# Nanobody recognition of a Burkholderiaceae DUF3303 protein

This site on a DUF3303 domain-containing protein from Burkholderiaceae poses a problem of mixed chemistry. Aromatic rings on its helices lie among charged side chains, a short strand and proline-bearing loops. A binder must cover the nonpolar surface while offering partners to the polar groups it removes from water. All structures and binding effects described here are computed, not measured.

Target sequence: MTKLWMLNIQGPDDVVAAPSKEDADKVASAFNAYWSAYLAKQRAQSVADGRNPDHWPTVTAVVIEWDGSASEHAESVAKYWPEYAEYLKFDAARTGASS

Starting nanobody: QVQLVESGGGMVQPGGSLRLSCAASGFTLSHYLMSWVRRAPGKGPEWVSYIWSNSGYTLYADSVKGRFTISRDNAKNTLYLQMNSLKPEDTALYYCARVIFPMIDFKYWGQGTQVTVSS

Numbering is sequential along each chain and follows no antibody scheme. Residues belong to the binder unless marked as the target's. Each design derives from, and is compared with, the working design: the best so far, initially the starting nanobody.

## The CDRs against the target's strand and helices

Y32→H + S55→G + Y57→H is far less likely to bind, by the model. Originally, Y32 in CDR1 lies against target E83. In CDR2, S55 hydrogen-bonds to target D14 and the backbone of target P12, while Y57 covers that proline. Losing the serine hydroxyl and shrinking both rings may weaken these contacts, but no reliable pose emerges.

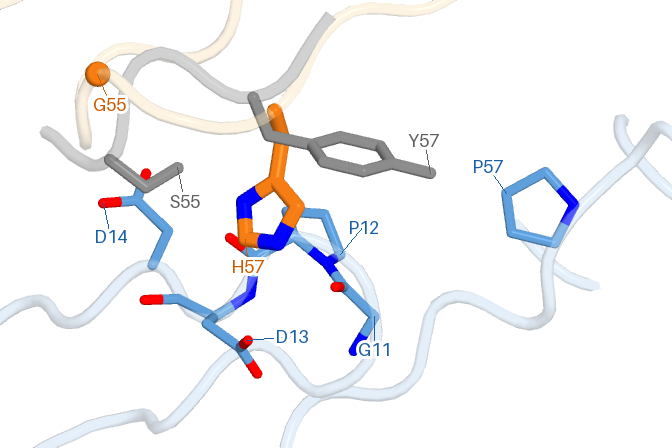
S55→G and Y57→H overlaid on the earlier pose near target P12, D14 and P57, with old side chains gray, new ones orange and target residues blue. In every panel, a dashed line is a polar contact in that particular model; some don't hold up in repeat predictions, and the text doesn't count them.

H31→V + Y57→I + L59→V is expected to reduce affinity. H31 rests on target K79, Y57 on target P12, and L59 on target W56 and P57. The shorter, branched replacements may fit these surfaces poorly, although their placement is uncertain.

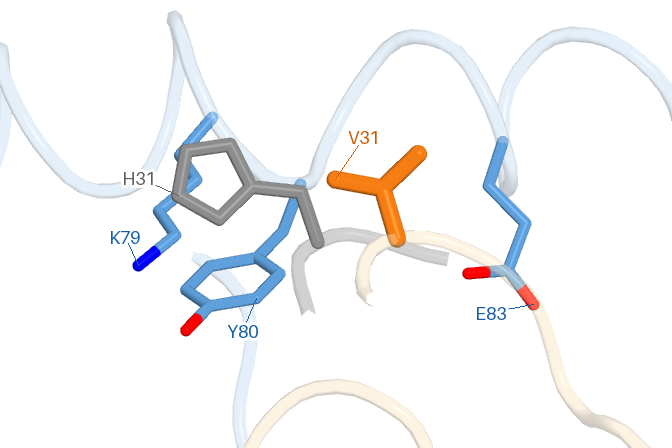
H31→V beside target K79, Y80 and E83.

H31→G + M103→L is about level by the score, and is not kept. G31 only grazes target K79, and L103 loses the methionine's contact with target Y34. A new hydrogen bond from S30 to target K79 may compensate, and neither original side chain appears essential.

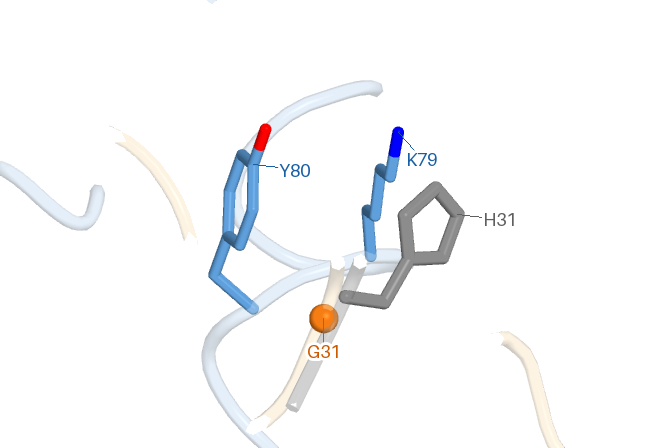
H31→G near target K79 and Y80.

L33→W + F101→P is inferior by the score. L33 touches target W35 and bonds through its backbone to target E83, while F101 in CDR3 meets target F90. The changes add bulk at one position and backbone constraint at the other; with no dependable pose, the contacts cannot assign the loss to either.

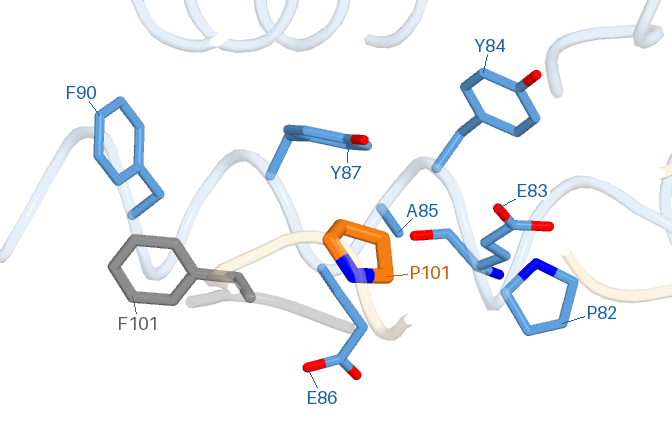
F101→P superimposed on the earlier pose, near target E83, Y87 and F90.

W52→A + S53→I is expected to reduce affinity greatly. W52 spans target P12, D14 and W35, and S53 hydrogen-bonds to target D14 beside target Y80. The new complex is unresolved, but removing a broad ring and putting hydrocarbon next to a carboxylate are both plausible costs.

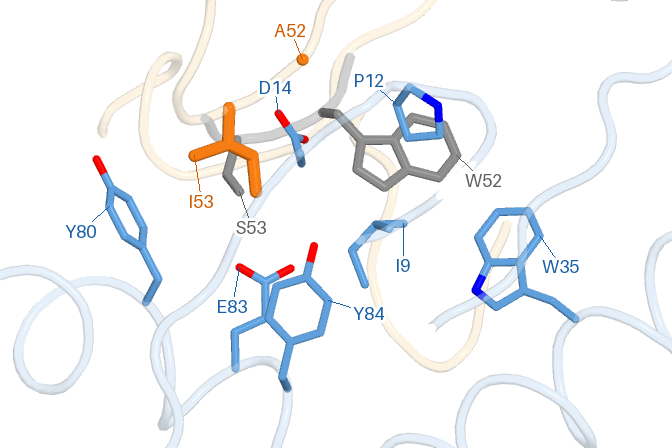
W52→A and S53→I among target P12, D14, W35 and Y80.

H31→Q + S53→K is less likely to bind, by the model. The ring against target K79 and the hydroxyl bonded to target D14 both give way to longer, flexible chains. Lysine could complement the acid in charge yet be too long for the space, though no trustworthy pose tests this idea.

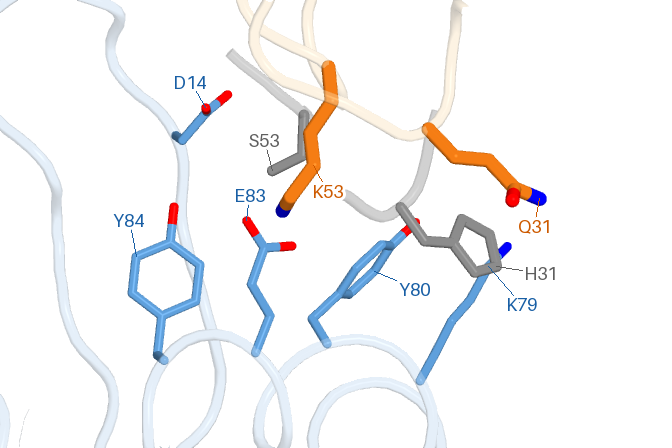
S53→K and H31→Q with target D14, K79, Y80 and E83.

H31→A + L33→S + I100→L is far superior by the score and becomes the working design. A31 still touches target K79, which gains a hydrogen bond from S30. S33 gives up leucine's contact with target W35 but keeps the backbone bond to target E83 and adds one from its hydroxyl. L100 reaches target E86 and Y87, where isoleucine had no stable contact.

Elsewhere, W52 gains target V59 and L59 gains target W35, while Y50 leaves target Y38 and D62 loses its bond to target H55. A polar partner for the acid and better nonpolar coverage probably outweigh these losses, although no single change can be credited.

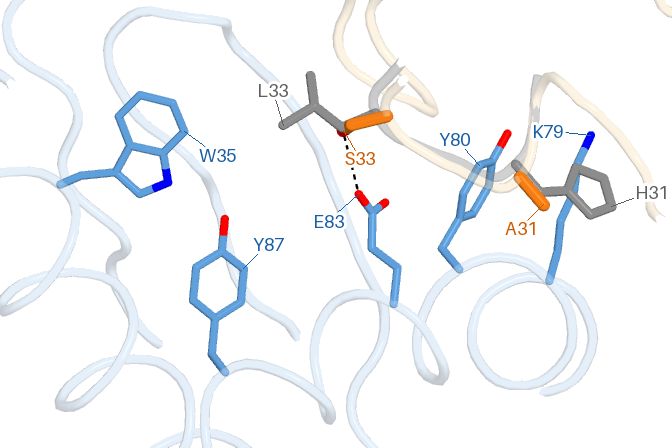
H31→A and L33→S beside target W35, K79 and E83.

## CDR2 and the surface around target P12 and W35

Y50→P + Y57→L + L59→H is far less likely to bind, by the model. The original residues together cover target W35, P12 and P57. Afterward, binder P50 and L57 have no lasting contact, and H59 merely brushes target H55. The nanobody shifts, gaining framework contacts such as a salt bridge from E46 to target R51 but losing CDR1 bonds to target K79 and E83. This nonpolar patch seems to help orient the whole binder.

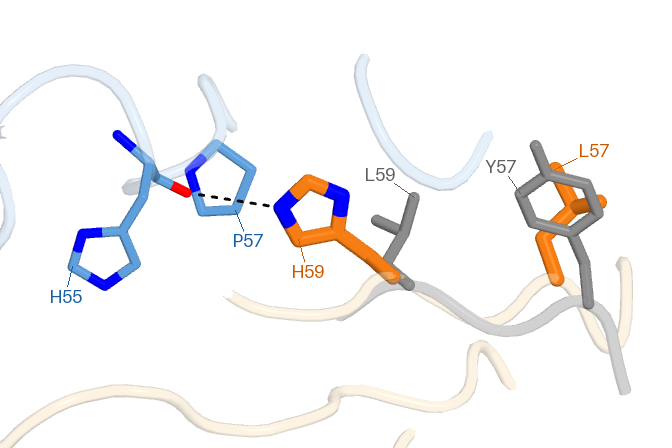
L59→H and Y57→L near target H55 and P57, with the old binder overlaid on the new pose.

N54→K + K107→A is expected to enhance affinity, and both changes carry forward. K54 stays against target Y80 but gives up asparagine's hydrogen bonds to target D14, V15 and Y80. Position 107 makes no steady contact in either form. Framework D62 regains its bond to target H55, but the contacts do not clearly explain the gain.

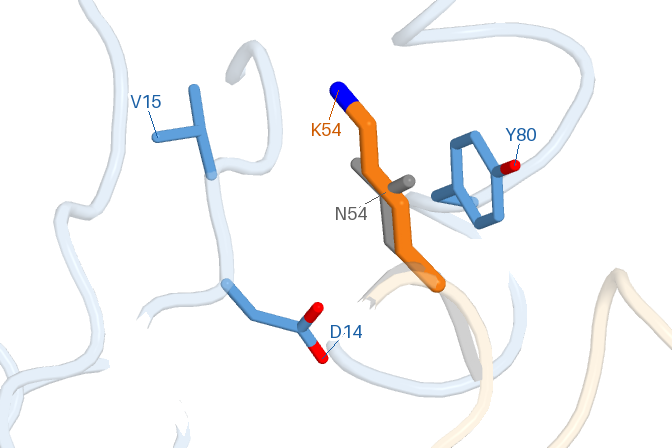
N54→K beside target D14, V15 and Y80.

A31→I + W52→T is far inferior by the score. A31 sits against target K79, while W52 contacts target P12, D14, F31, W35 and V59 and hydrogen-bonds to target Y84. No reliable pose results. Threonine, like alanine earlier, is probably too small for this largely hydrophobic pocket, though added bulk at 31 may contribute.

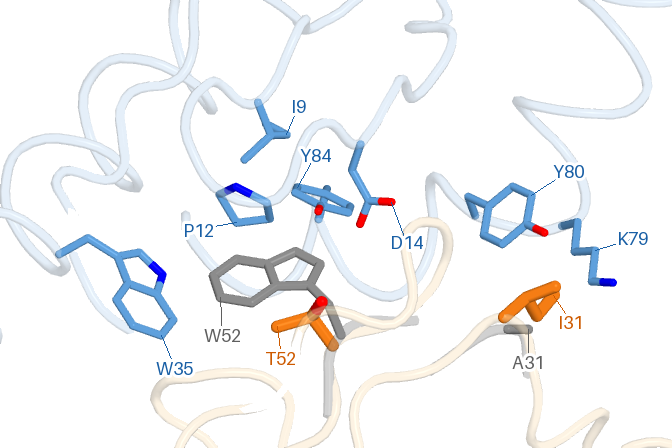
W52→T and A31→I placed on the earlier pose among target P12, W35, K79 and Y84.

## The helical face around target Y34 and E83

T28→D + F101→P is more likely to bind, by the model, and becomes the working design. F101 by now only skims target Y34, whereas P101 rests against it and forms a backbone hydrogen bond. D28, like threonine, has little contact with target K79, although its charge is complementary. The same proline was unfavorable alongside L33→W, suggesting that the tryptophan or the earlier sequence context accounts for that loss.

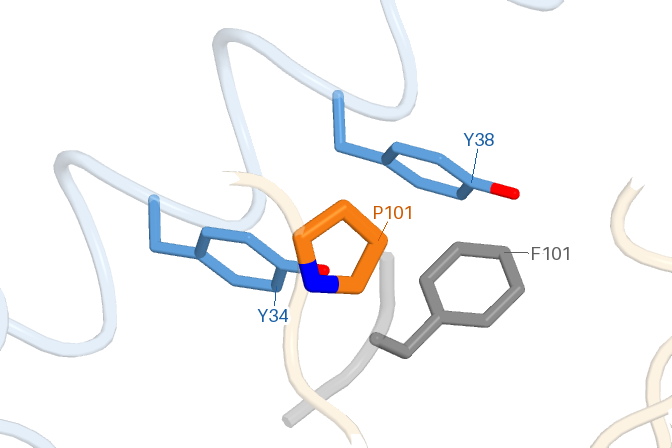
F101→P near target Y34 and Y38, with the old binder superimposed on the new pose.

S53→K + L100→I is expected to reduce affinity sharply. S53, now hydrogen-bonded to target E83, becomes a lysine that forms a salt bridge there and bonds to the backbone of target Y80. I100 loses leucine's contact with target Y87, and D62 releases its bond to target H55. These losses, or the cost of confining and dehydrating lysine, may outweigh the attractive new ion pair.

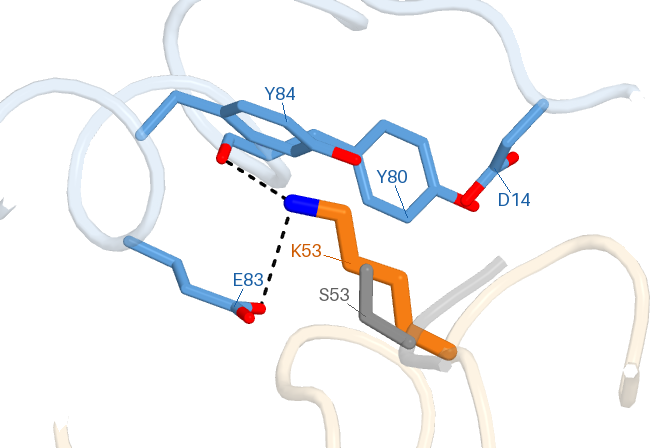
S53→K among target D14, Y80, E83 and Y84.

Y32→R + P101→I is much less likely to bind, by the model. It removes the ring lying on target E83 and the proline engaging target Y34. Arginine might pair with the acid, but no credible pose supports that, and isoleucine may reshape CDR3.

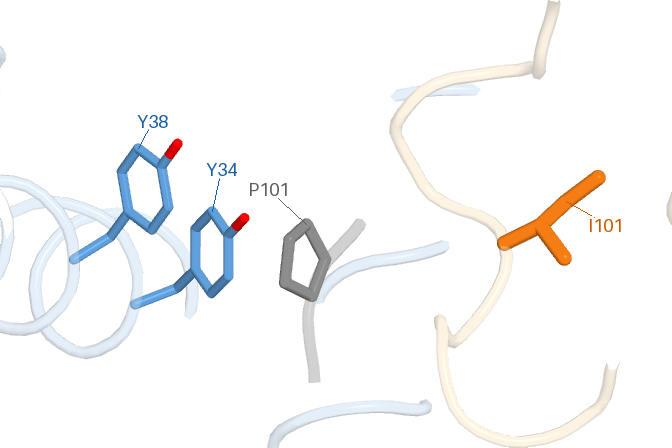
P101→I overlaid on the earlier pose beside target Y34 and Y38.

S33→N + L59→K is far inferior by the score. N33 loses serine's bonds to target E83, and K59 only brushes target P57, where leucine covered both it and target W35. The binder moves, taking Y50 and W52 off target W35 as well. A larger polar group at 33 and a charge on a nonpolar patch could each disturb the fit.

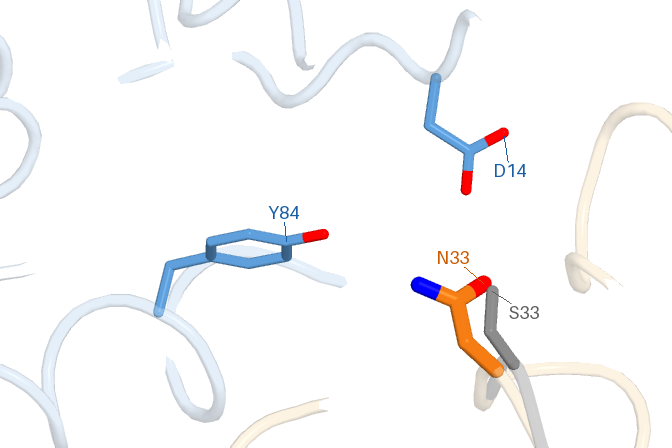
S33→N near target D14 and Y84, with the old binder placed on the new pose.

L29→F + P102→G is expected to enhance affinity and is carried forward. Position 29 has no steady target contact before or after. G102 exchanges proline's packing against target Y34 and F90 for a backbone hydrogen bond to target Y34, and K54 gains a bond to the backbone of target V15. Glycine's flexibility and free amide NH may suit this loop, although F29 could help indirectly by shaping CDR1.

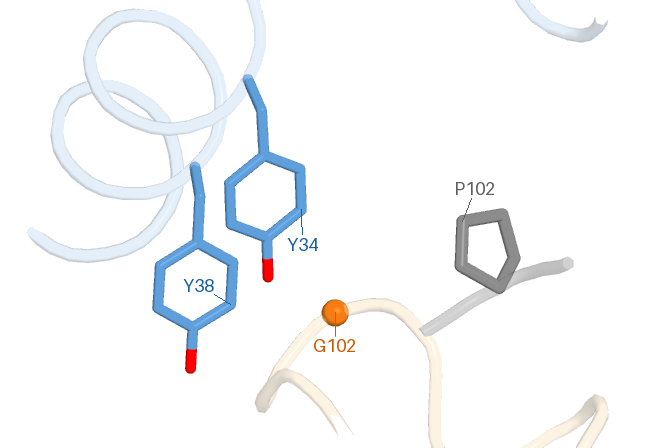
P102→G near target Y34 and Y38, with the old binder overlaid on the new pose.

## Target D14, E83 and their aromatic neighbors

Y32→H + S55→W is less likely to bind, by the model. H32 retains little of tyrosine's contact with target E83. W55 still bonds to target D14 but loses serine's bond to the backbone of target P12. K54 gains a salt bridge to target D14, while S53 loses its bond to target E83. The compact serine may fit this polar network better.

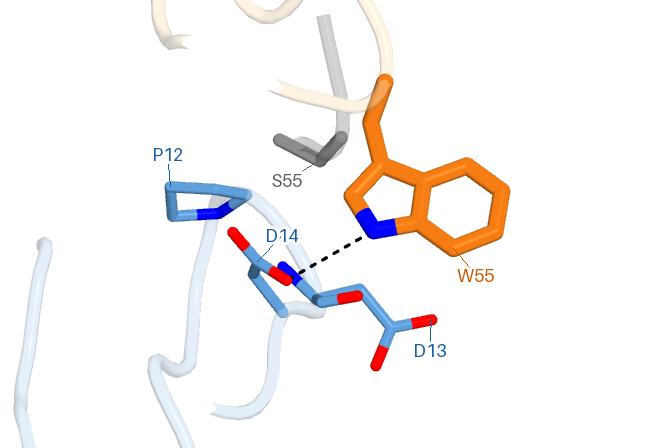
S55→W beside target P12, D13 and D14.

S33→W + Y57→F is expected to reduce affinity greatly. W33 keeps the backbone bond to target E83 and spreads onto target E86 and F90, but the side-chain bond disappears. F57 preserves tyrosine's contacts with target P12 and P57, making position 33 the likelier cause. A new salt bridge from R98 to target E86 does not rescue the design.

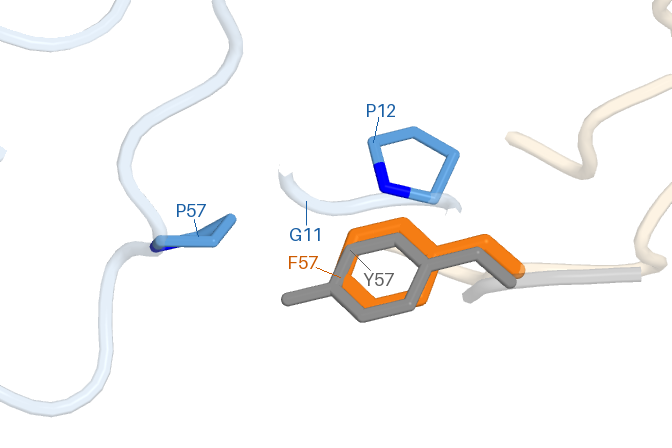
Y57→F with target G11, P12 and P57.

K54→S + L100→I is inferior by the score. S54 trades lysine's bond to target V15 for a backbone bond to target D14. I100 keeps contact with target Y34 and Y87 and adds target F90. The cost may lie elsewhere: D28 loses the salt bridge it has by now formed with target K79, and the bonds from D62 to target H55 and G102 to target Y34 vanish.

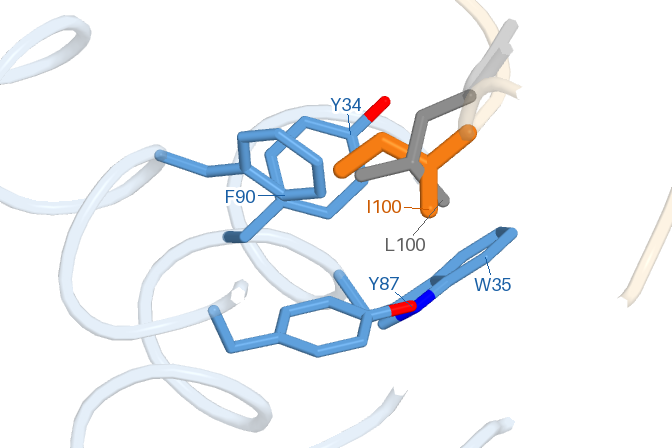
L100→I among target Y34, W35, Y87 and F90.

D28→T + S33→W is far less likely to bind, by the model. Neutral T28 cannot keep the salt bridge to target K79. W33 nestles among target F31, W35 and Y84 but abandons target E83, while S30 and S53 lose their bonds to target K79 and E83, respectively. Added aromatic contact again seems a poor substitute for polar pairing.

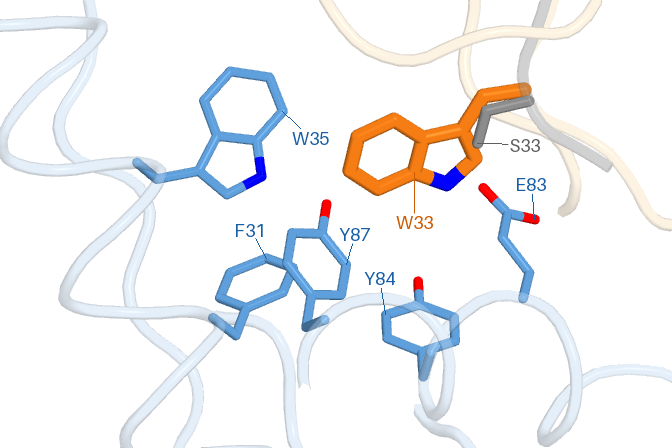
S33→W among target F31, W35, E83 and Y84.

## The interface as a whole

The best design carries T28→D + L29→F + H31→A + L33→S + N54→K + I100→L + F101→P + P102→G + K107→A. It is far superior to the start by the score, and its interface is predicted with confidence.

Final sequence: QVQLVESGGGMVQPGGSLRLSCAASGFDFSAYSMSWVRRAPGKGPEWVSYIWSKSGYTLYADSVKGRFTISRDNAKNTLYLQMNSLKPEDTALYYCARVLPGMIDFAYWGQGTQVTVSS

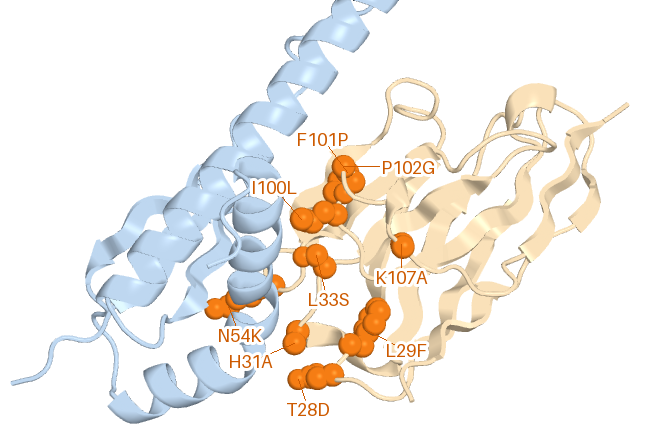
The final complex, with the target pale blue, the binder pale orange and side chains that differ from the start as orange spheres.

Because the changes come in groups, preferences at single positions remain inferences. The predictions favor a hydrophobic center, with tryptophan at 52 against target I9, P12, F31, W35 and V59, flanked by Y50, Y57 and L59 over target W35, P12 and P57. Around it they favor small hydroxyl side chains: S33 and S53 for target E83, and S55 for target D14 and the backbone of target P12.

At the edges, they favor acidic D28, polar S30 and compact A31 around target K79, with Y32 against target E83 and K54 along target Y80. In CDR3, leucine, proline and glycine at 100 to 102 fit target Y34, W35, Y38 and Y87. Framework D62, never varied, bonds to target S46 and H55.

The predictions disfavor designs with a small residue at 52, larger side chains in place of the serines at 33, 53 and 55, a nonaromatic residue at 57, a polar one at 59, or isoleucine at 100. Above all, they argue against gaining a salt bridge or extra aromatic contact at the expense of the hydrophobic center or the hydrogen bonds around it.